Target, apolipoprotein M: MFNQIWAALLYLYGILLNSIYQCPEHSQLTTLGVDEKEFPEPHLGQWYFIAGAAPTKEELATFDSVDNIIFNMASGSAPLQLQLRATIRMKNGFCVPREWIYHLTEGSTDLRTEGRPDMKTELFSSSCPGGIMLKETGQGYQRFLLYNRSPHPPEKCVEEFQTLTSCLDSRAFLLTPRNQEACKLSSN

Starting binder, a 92-residue minibinder: GIEEKIEEFFETMENIILLIIDLIDRIKFLEEFVENSIEIYRRSGPYTREQRRRSREDRRRLRRNKRAILAFIEFLIEMMIIMTEAMIEFLN

The two are predicted to dock like this:
């Protein structure tokens, strides 16, 4: 008796969710990657961090004190290497420079962070003008990051990002304030 | 036996409670989505006529979806009450 009731409730729950929330077939990112043949050239230059999403808020906590982040992505000193130089504008007004080295694999847009062998970064295209999405994964760790060439992308870009990542089991969401002027990127 | 029926009852009740918790989390997600959209529009400057129309449509859809979820939660609670009454009668 009670098992039959539960089965019926599960069925009705499924109908409810399907009527309210339909994830596109392409909610998975497997077919939306960037063009490997042209990578990394079109993606070099300046980017702004816009938003993040993850399964839990703890996975986004590193951004709690951040107002904005500006990045420059450039070719590194070695083949198959990218250098990412960033400056973080903290909410208290401080500028904090950071630098990462990414390693590429020929024929792939996947990035490996130097010094973090447990971390993988995958690049995905965005329907948003000037936008790109990154997926960072490690051991028991996953988050999606939205970047744009503009510090103020169209509103729908962030909405589409939040909707997509909610379909990817990443319902915790963070939107950077971007109330303060971006810090100047260090060239040193 | 009677012990198996009691176990089945409590397992089903636990599963329903977990389902209600999931539905509450979905309401929170919908509310956060709308709030983030409002904040984004506020930063983008004055709304155009089309943007205002879309914003109104989104808010209407949110309210409809919240009402549907809340109605289903109420239904789940009613089912839990009915199941409890049935179990009490079974034990008598």
């Amino acid at each position: 008796m009670f098992n039959q009731i539960w089965a019926a409730l599960l069925y009705l729950y499924g109908i409810l969710l399907n009527s309210i929330y339909q994830c596109p077939e392409h909610s998975q990112l497997t077919t939306l990657g960037v063009d490997e043949k042209e990578f990394p050239e079109p993606h070099l230059g300046q980017w702004y961090f816009i938003a993040g999403a993850a399964p839990t808020k703890e996975e986004l906590a590193t951004f709690d004190s951040v107002d904005n982040i500006i990045f420059n992505m450039a070719s590194g000193s070695a083949p198959l290497q990218l250098q990412l130089r960033a400056t973080i504008r903290m909410k208290n007004g401080f500028c904090v420079p950071r630098e990462w080295i990414y390693h590429l694999t020929e024929g792939s847009t996947d990035l490996r962070t130097e010094g973090r062998p447990d971390m993988k970064t995958e690049l995905f295209s965005s329907s948003c003008p000037g936008g790109i999405m990154l997926k960072e994964t490690g051991q028991g760790y996953q988050r999606f990051l939205l970047y744009n060439r503009s510090p103020h992308p169209p509103e729908k870009c962030v909405e589409e990002f939040q909707t997509l990542t909610s379909c990817l089991d990443s319902r915790a969401f963070l939107l950077t304030p971007r109330n303060q002027e971006a810090c100047k990127l260090s060239s040193n | 036996g009677i012990e198996e029926k009691i176990e089945e009852f409590f397992e089903t009740m636990e599963n329903i409670i977990l389902l209600i918790i999931d539905l509450i989390d979905r309401i929170k997600f919908l509310e956060e989505f709308v709030e983030n959209s409002i904040e984004i529009y506020r930063r983008s400057g004055p709304y155009t006529r089309e943007q205002r129309r879309r914003s109104r449509e989104d808010r209407r859809r949110l309210r409809r979806n919240k009402r549907a979820i809340l109605a289903f939660i109420e239904f789940l609670i009613e089912m839990m009450i009915i199941m409890t009454e049935a179990m009490i009668e079974f034990l008598n």

The site has two main parts. One is a largely hydrophobic helical stretch from target F2 to I20, which both binder helices contact. The other, met by the far end of binder helix 1, includes the target helix from E155 to S166, strand residues F173 and L175, and neighbouring loops. All structures and binding effects described here are computed predictions, however plausible, and none has been measured.

Each candidate is compared with the baseline, the best design up to that point. Replacements always refer to the binder.

## Candidate 1: F72V

F72V gives a large predicted loss in binding. In the baseline, F72 on helix 2 lies against target L12, Y13 and L16. Valine is also hydrophobic, but probably too short to cover this patch. The model cannot place the candidate reliably, so its new contacts are unknown, and F72 stays.

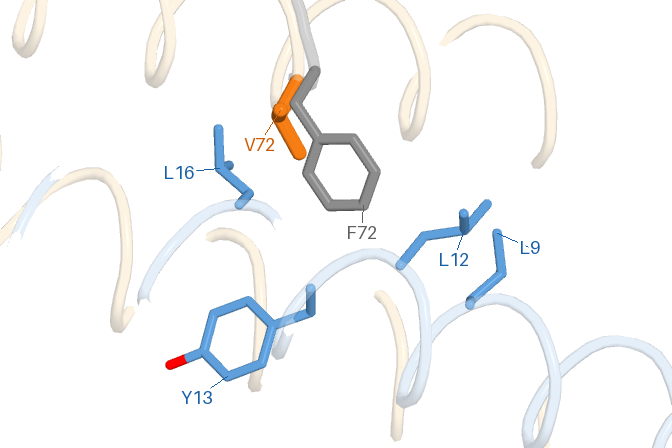
F72V overlaid on the baseline pose near target L9, L12, Y13 and L16, with the old side chain gray, the new one orange and target residues blue. Dashes in these pictures mark polar contacts in a single prediction; some don't hold up in repeat predictions, and the text doesn't count them.

## Candidate 2: F9I

With F9I, predicted binding is reduced. Binder F9, early in helix 1, touches the ring of target F2. The candidate has no dependable pose to inspect, but a branched aliphatic side chain may be a poorer partner for F2 than a flat ring. The replacement is dropped.

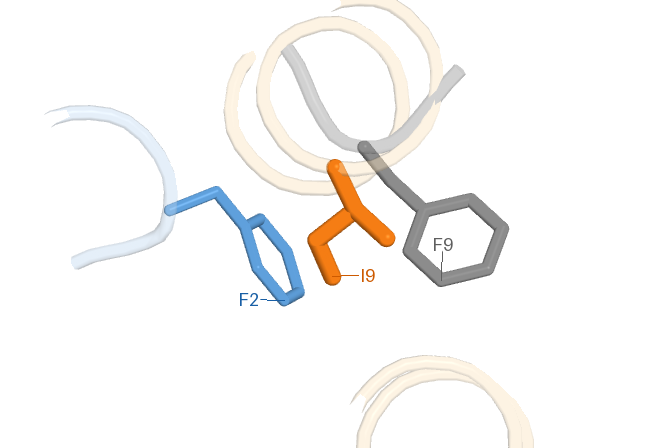
F9I overlaid on the baseline pose beside target F2.

## Candidate 3: L23K and F72Q

Carrying L23K and F72Q, the binder is much less likely to bind, by the model. L23 on helix 1 and F72 on helix 2 both contact target Y13, so the pair puts a charge and a polar amide into one hydrophobic region. Burying either could be costly. The pose is uncertain and the two effects cannot be separated. Neither replacement is kept.

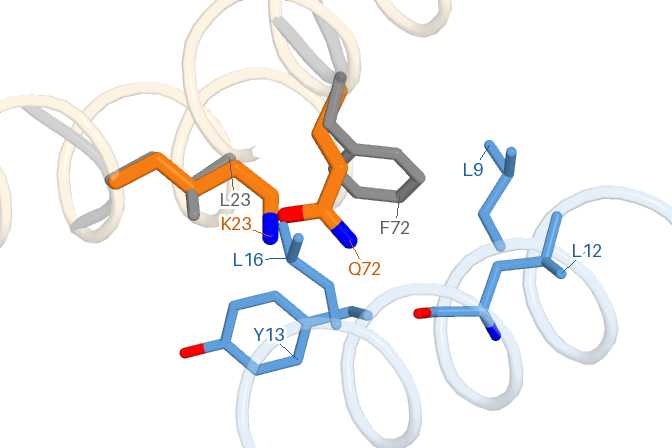
L23K and F72Q overlaid on the baseline pose, with target L9, L12, Y13 and L16.

## Candidate 4: R43N and M83A

R43N and M83A together are predicted to weaken binding. R43 on helix 1 hydrogen-bonds to the backbone of target T176 and touches P177, although it sits near the like charge of R178. M83 on helix 2 covers target F2 and I5, which alanine is probably too small to do. No reliable pose emerges, either replacement could be responsible, and the baseline stands.

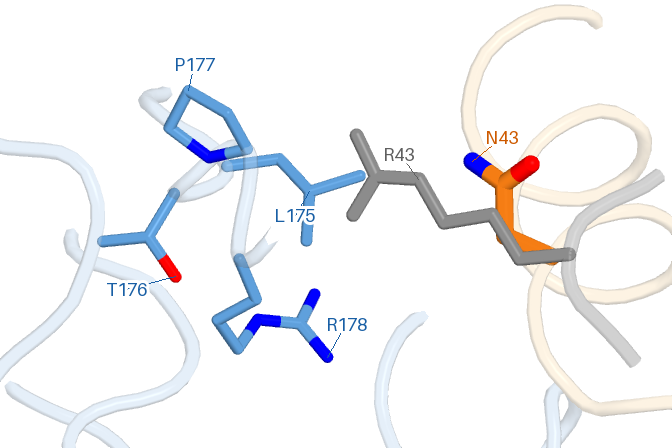
R43N overlaid on the baseline pose near target L175, T176, P177 and R178.

## Candidate 5: L23Y

L23Y sharply reduces predicted binding. Leucine here rests against target Y13, and tyrosine brings a longer, rigid side chain with a polar tip. The model finds no trustworthy placement, so crowding beside Y13 is only a possible explanation. L23 is retained.

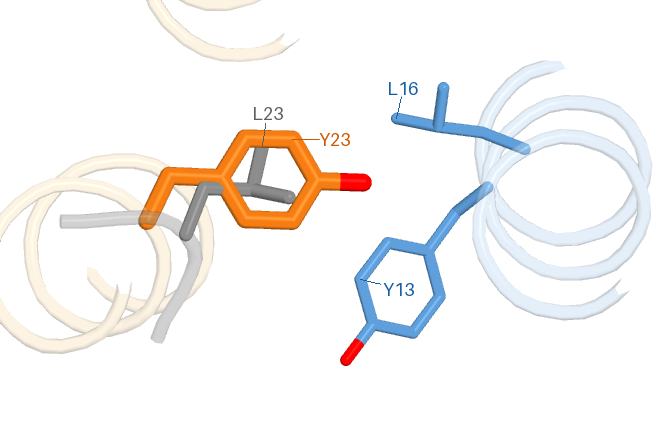
L23Y overlaid on the baseline pose next to target Y13 and L16.

## Candidate 6: S44E

Predicted binding is essentially unchanged by S44E. Serine, at the far end of helix 1, touches and hydrogen-bonds to target E155. Glutamate contacts target H152 instead, perhaps turning away from the like charge of E155. The exchange brings no clear advantage and is not carried forward.

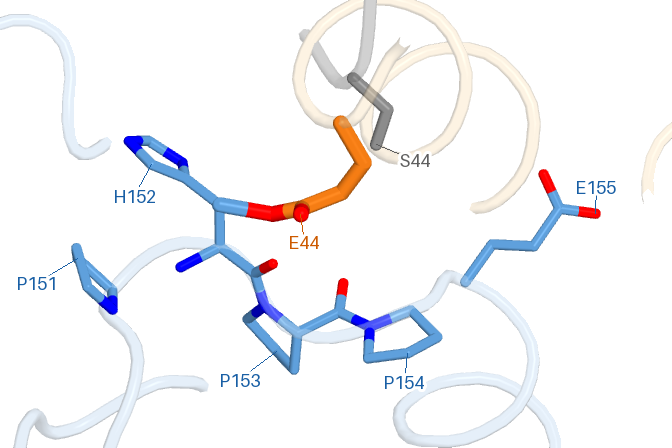
S44E beside target P151, H152, P153, P154 and E155.

## Candidate 7: F72K

For F72K, the predicted loss is large. Lysine has length, but lacks the broad face that phenylalanine presents to target L12, Y13 and L16, and its charge has no obvious partner among them. The pose is unresolved. Taken with valine, this suggests that the position needs both bulk and a largely nonpolar surface, and F72 remains.

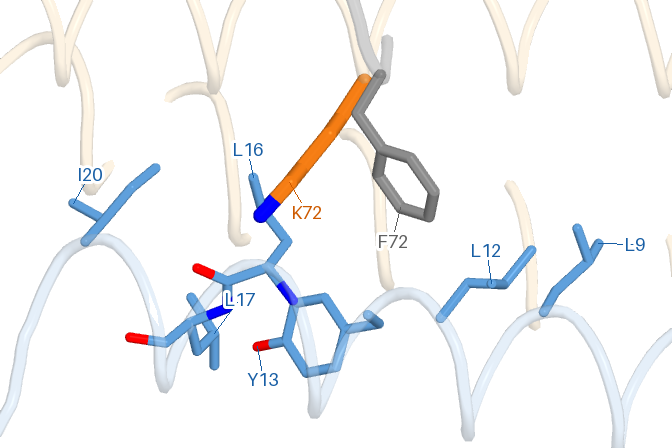
F72K overlaid on the baseline pose among target L9, L12, Y13, L16, L17 and I20.

## Candidate 8: R26H

R26H is predicted to strengthen binding. Arginine, midway along helix 1, touches target L17 but lies close to the positive charge of target R171. Histidine keeps the L17 contact, adds contact with Y21, and hydrogen-bonds to Y21 and R171. A compact, mostly neutral ring probably relieves repulsion while offering these neighbours a polar partner. This candidate becomes the baseline.

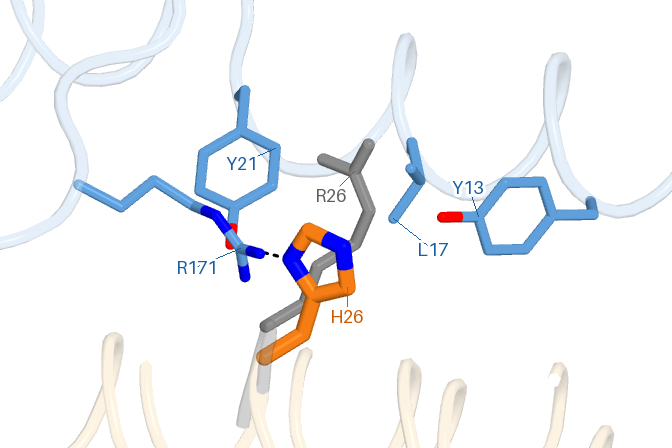
R26H with target Y13, L17, Y21 and R171.

## Candidate 9: L23R and E39S

Combining L23R with E39S produces a predicted loss. The binder adopts a different pose, in which R23 touches target N18 and hydrogen-bonds to its backbone, in place of leucine's contact with Y13. E39, also on helix 1, only grazes target L175, and serine makes no consistent contact. Disruption at Y13 would fit the earlier results at position 23, but neither replacement is isolated. Both are discarded.

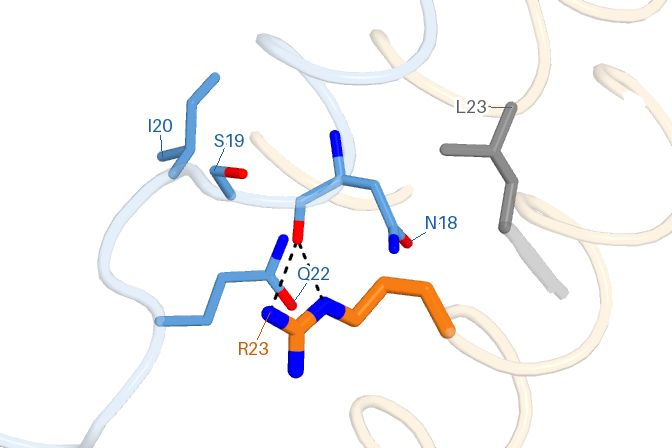
L23R near target N18, S19, I20 and Q22, with the baseline binder overlaid on the new pose.

## Candidate 10: F9W

F9W leaves predicted binding about where it was. Tryptophan meets target F2 just as phenylalanine does, and its larger ring reaches no new partner. Set against isoleucine, this suggests that aromatic shape matters more here than added size. The baseline keeps F9.

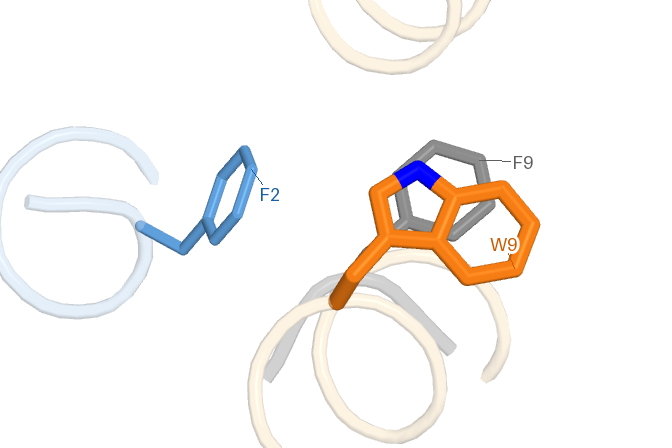
F9W beside target F2.

## Candidate 11: Y41R and R43N

With Y41R and R43N, the binder is much more likely to bind, by the model. On helix 1, Y41 in the baseline touches target E155, whereas R41 forms a salt bridge with E159. N43 preserves contact with target L175, exchanges a backbone hydrogen bond to T176 for one to P177, and hydrogen-bonds to R178, whose charge matched that of R43. Binder F33 also gains contact with target S166, and S37 a hydrogen bond to Q162.

In effect, a positive charge moves from beside a target arginine to beside target glutamates. That plausibly explains the gain, although the share of each replacement is unknown. The result also casts suspicion on M83A in candidate 4, without proving it responsible. Both replacements join H26 in the baseline.

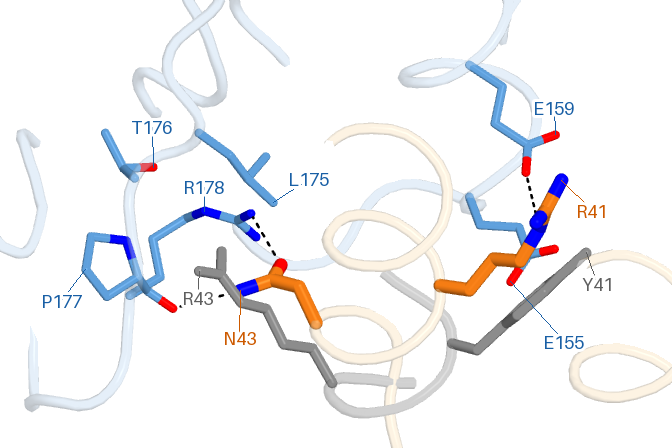
Y41R and R43N with target E155, E159, L175, T176, P177 and R178.

## Candidate 12: I16L

Predicted binding is greatly reduced by I16L. Isoleucine on helix 1 contacts target W6 and L9, while leucine keeps only W6. Elsewhere, binder E8 loses its contact and hydrogen bond with target N3, and H26 its hydrogen bond to Y21. A new salt bridge from binder D25 to target R171 and a contact from R41 to E155 do not compensate. Since the two side chains are isomers, branching probably governs the fit. I16 stays.

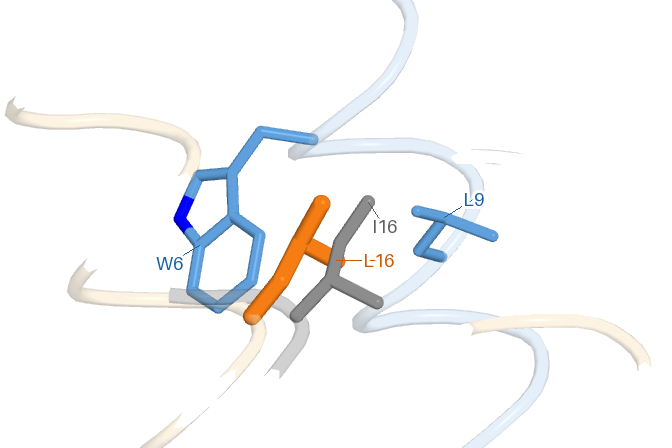
I16L next to target W6 and L9.

## Candidate 13: E32A

E32A makes little difference to predicted binding. Glutamate on helix 1 forms a salt bridge with target K57, while alanine merely brushes Q162. The bridge appears dispensable, perhaps because water competes for both charges. With nothing gained, the baseline retains E32.

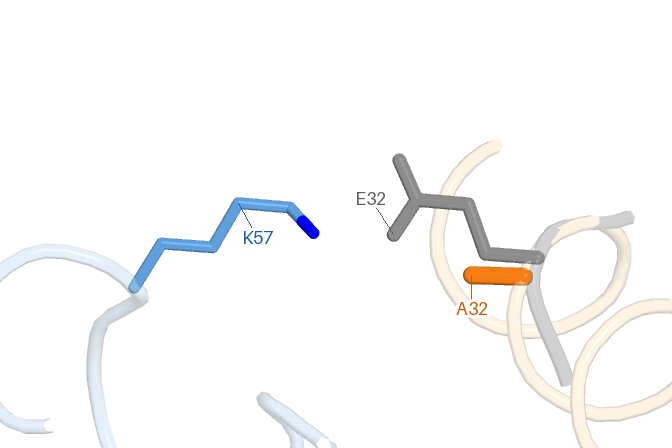
E32A and target K57.

## Candidate 14: N15W

N15W is predicted to weaken binding. Both the old and new side chains on helix 1 touch target W6. With tryptophan present, however, binder I16 loses W6, and E8 loses its contact and hydrogen bond with target N3. The bulky ring may disturb the seating of its neighbours, and it is not adopted.

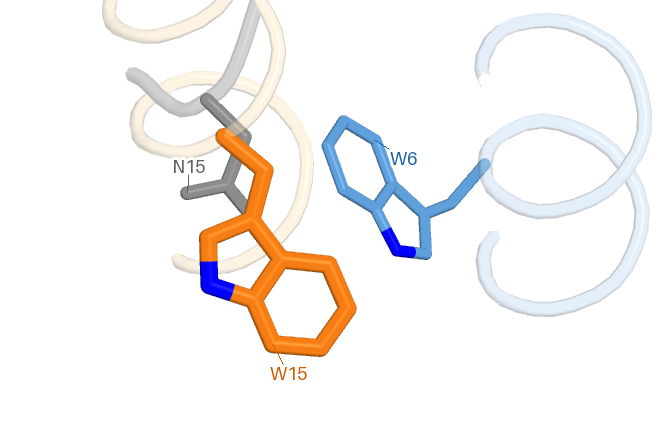
N15W beside target W6.

## Candidate 15: F72Y

The model finds F72Y about as likely to bind as the baseline. Tyrosine preserves the contacts with target L12, Y13 and L16, and adds a hydrogen bond to the backbone of L9. The shared ring seems to do the work, and the new bond may only repay the cost of removing water from the hydroxyl. F72 is kept.

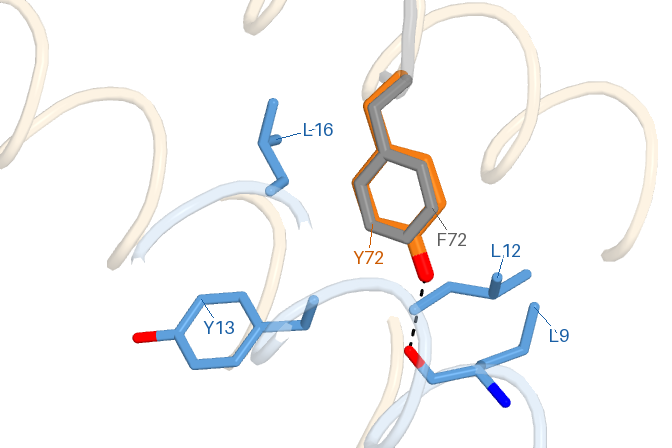
F72Y among target L9, L12, Y13 and L16.

## Candidate 16: F9Y

F9Y brings no clear predicted gain or loss. Tyrosine maintains the contact with target F2, and its hydroxyl finds no target partner. As with tryptophan, this fits a preference for an aromatic side chain with some freedom in its identity. The baseline is unchanged.

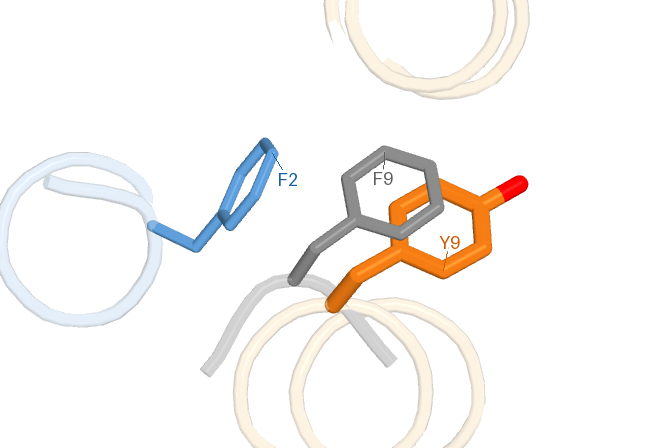
F9Y beside target F2.

## Candidate 17: L30G and R41H

Together, L30G and R41H cause a large predicted loss. Glycine removes the contacts of L30 with target I20 and Y21, and may also destabilize helix 1. H41 touches target E155 and hydrogen-bonds to E155 and E159, but gives up the salt bridge to E159. Binder I40 loses contact with E155, and R54 loses its salt bridge to it, while the F33 backbone gains a hydrogen bond to target Q162. Hydrophobic and charge contacts disappear together, so the loss cannot be assigned to one replacement. Neither is kept.

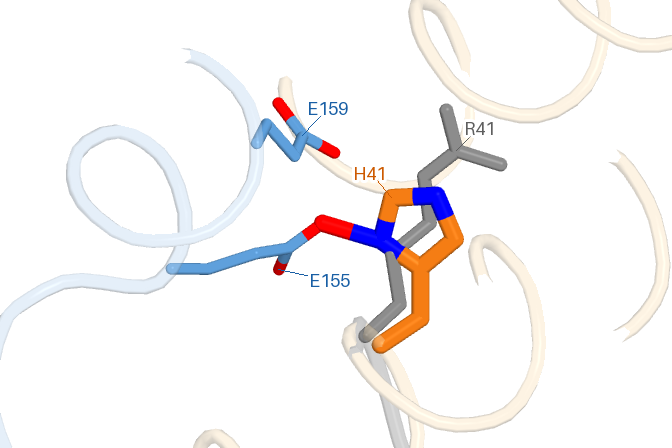
R41H with target E155 and E159.

## Candidate 18: F9Y and F72W

Predicted binding is reduced when F9Y accompanies F72W. Y9 still meets target F2, and W72 still meets L12, Y13 and L16, so the contacts do not explain the result. F9Y alone is neutral on this baseline, which points to F72W or to the combination. Tryptophan may be too large for an easy fit, and the baseline stands.

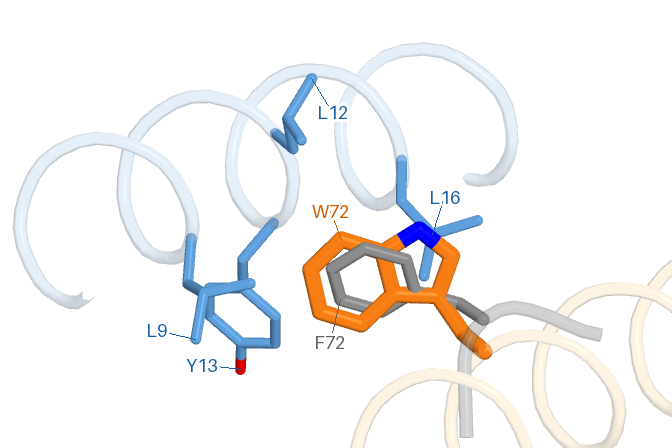
F72W among target L9, L12, Y13 and L16.

## Final design

The best design is candidate 11, which carries R26H, Y41R and R43N. By the model, it is much more likely to bind than the starting binder, and its interface is predicted with confidence.

Final binder: GIEEKIEEFFETMENIILLIIDLIDHIKFLEEFVENSIEIRRNSGPYTREQRRRSREDRRRLRRNKRAILAFIEFLIEMMIIMTEAMIEFLN

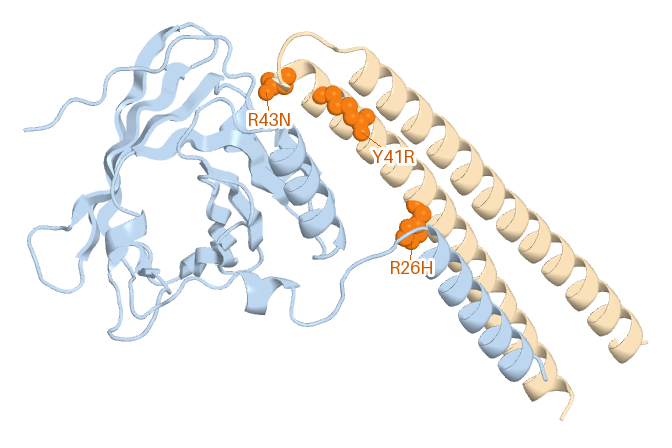
The final complex, with the target pale blue, the binder pale orange and side chains that differ from the start as orange spheres.

## What the predictions favor

Along the target's hydrophobic stretch, the predictions favor closely fitted side chains: phenylalanine or tyrosine at binder position 72 against L12, Y13 and L16, isoleucine at 16 against W6 and L9, leucine at 23 against Y13, and an aromatic ring at 9 against F2. Binder L30 and M83 also appear worth keeping, although each is tested only in a pair.

Near the target's charges, they favor histidine at binder position 26 beside Y21 and R171, and the combination of arginine at 41 facing E159 with neutral asparagine at 43 beside R178. Positions 32 and 44 tolerate the replacements tried.

The changes to avoid are a small or charged residue at 72, leucine at 16, isoleucine at 9, added bulk at 15 or 23, and probably tryptophan at 72 or a charge at 23. Binder arginines are best kept away from target R171 and R178.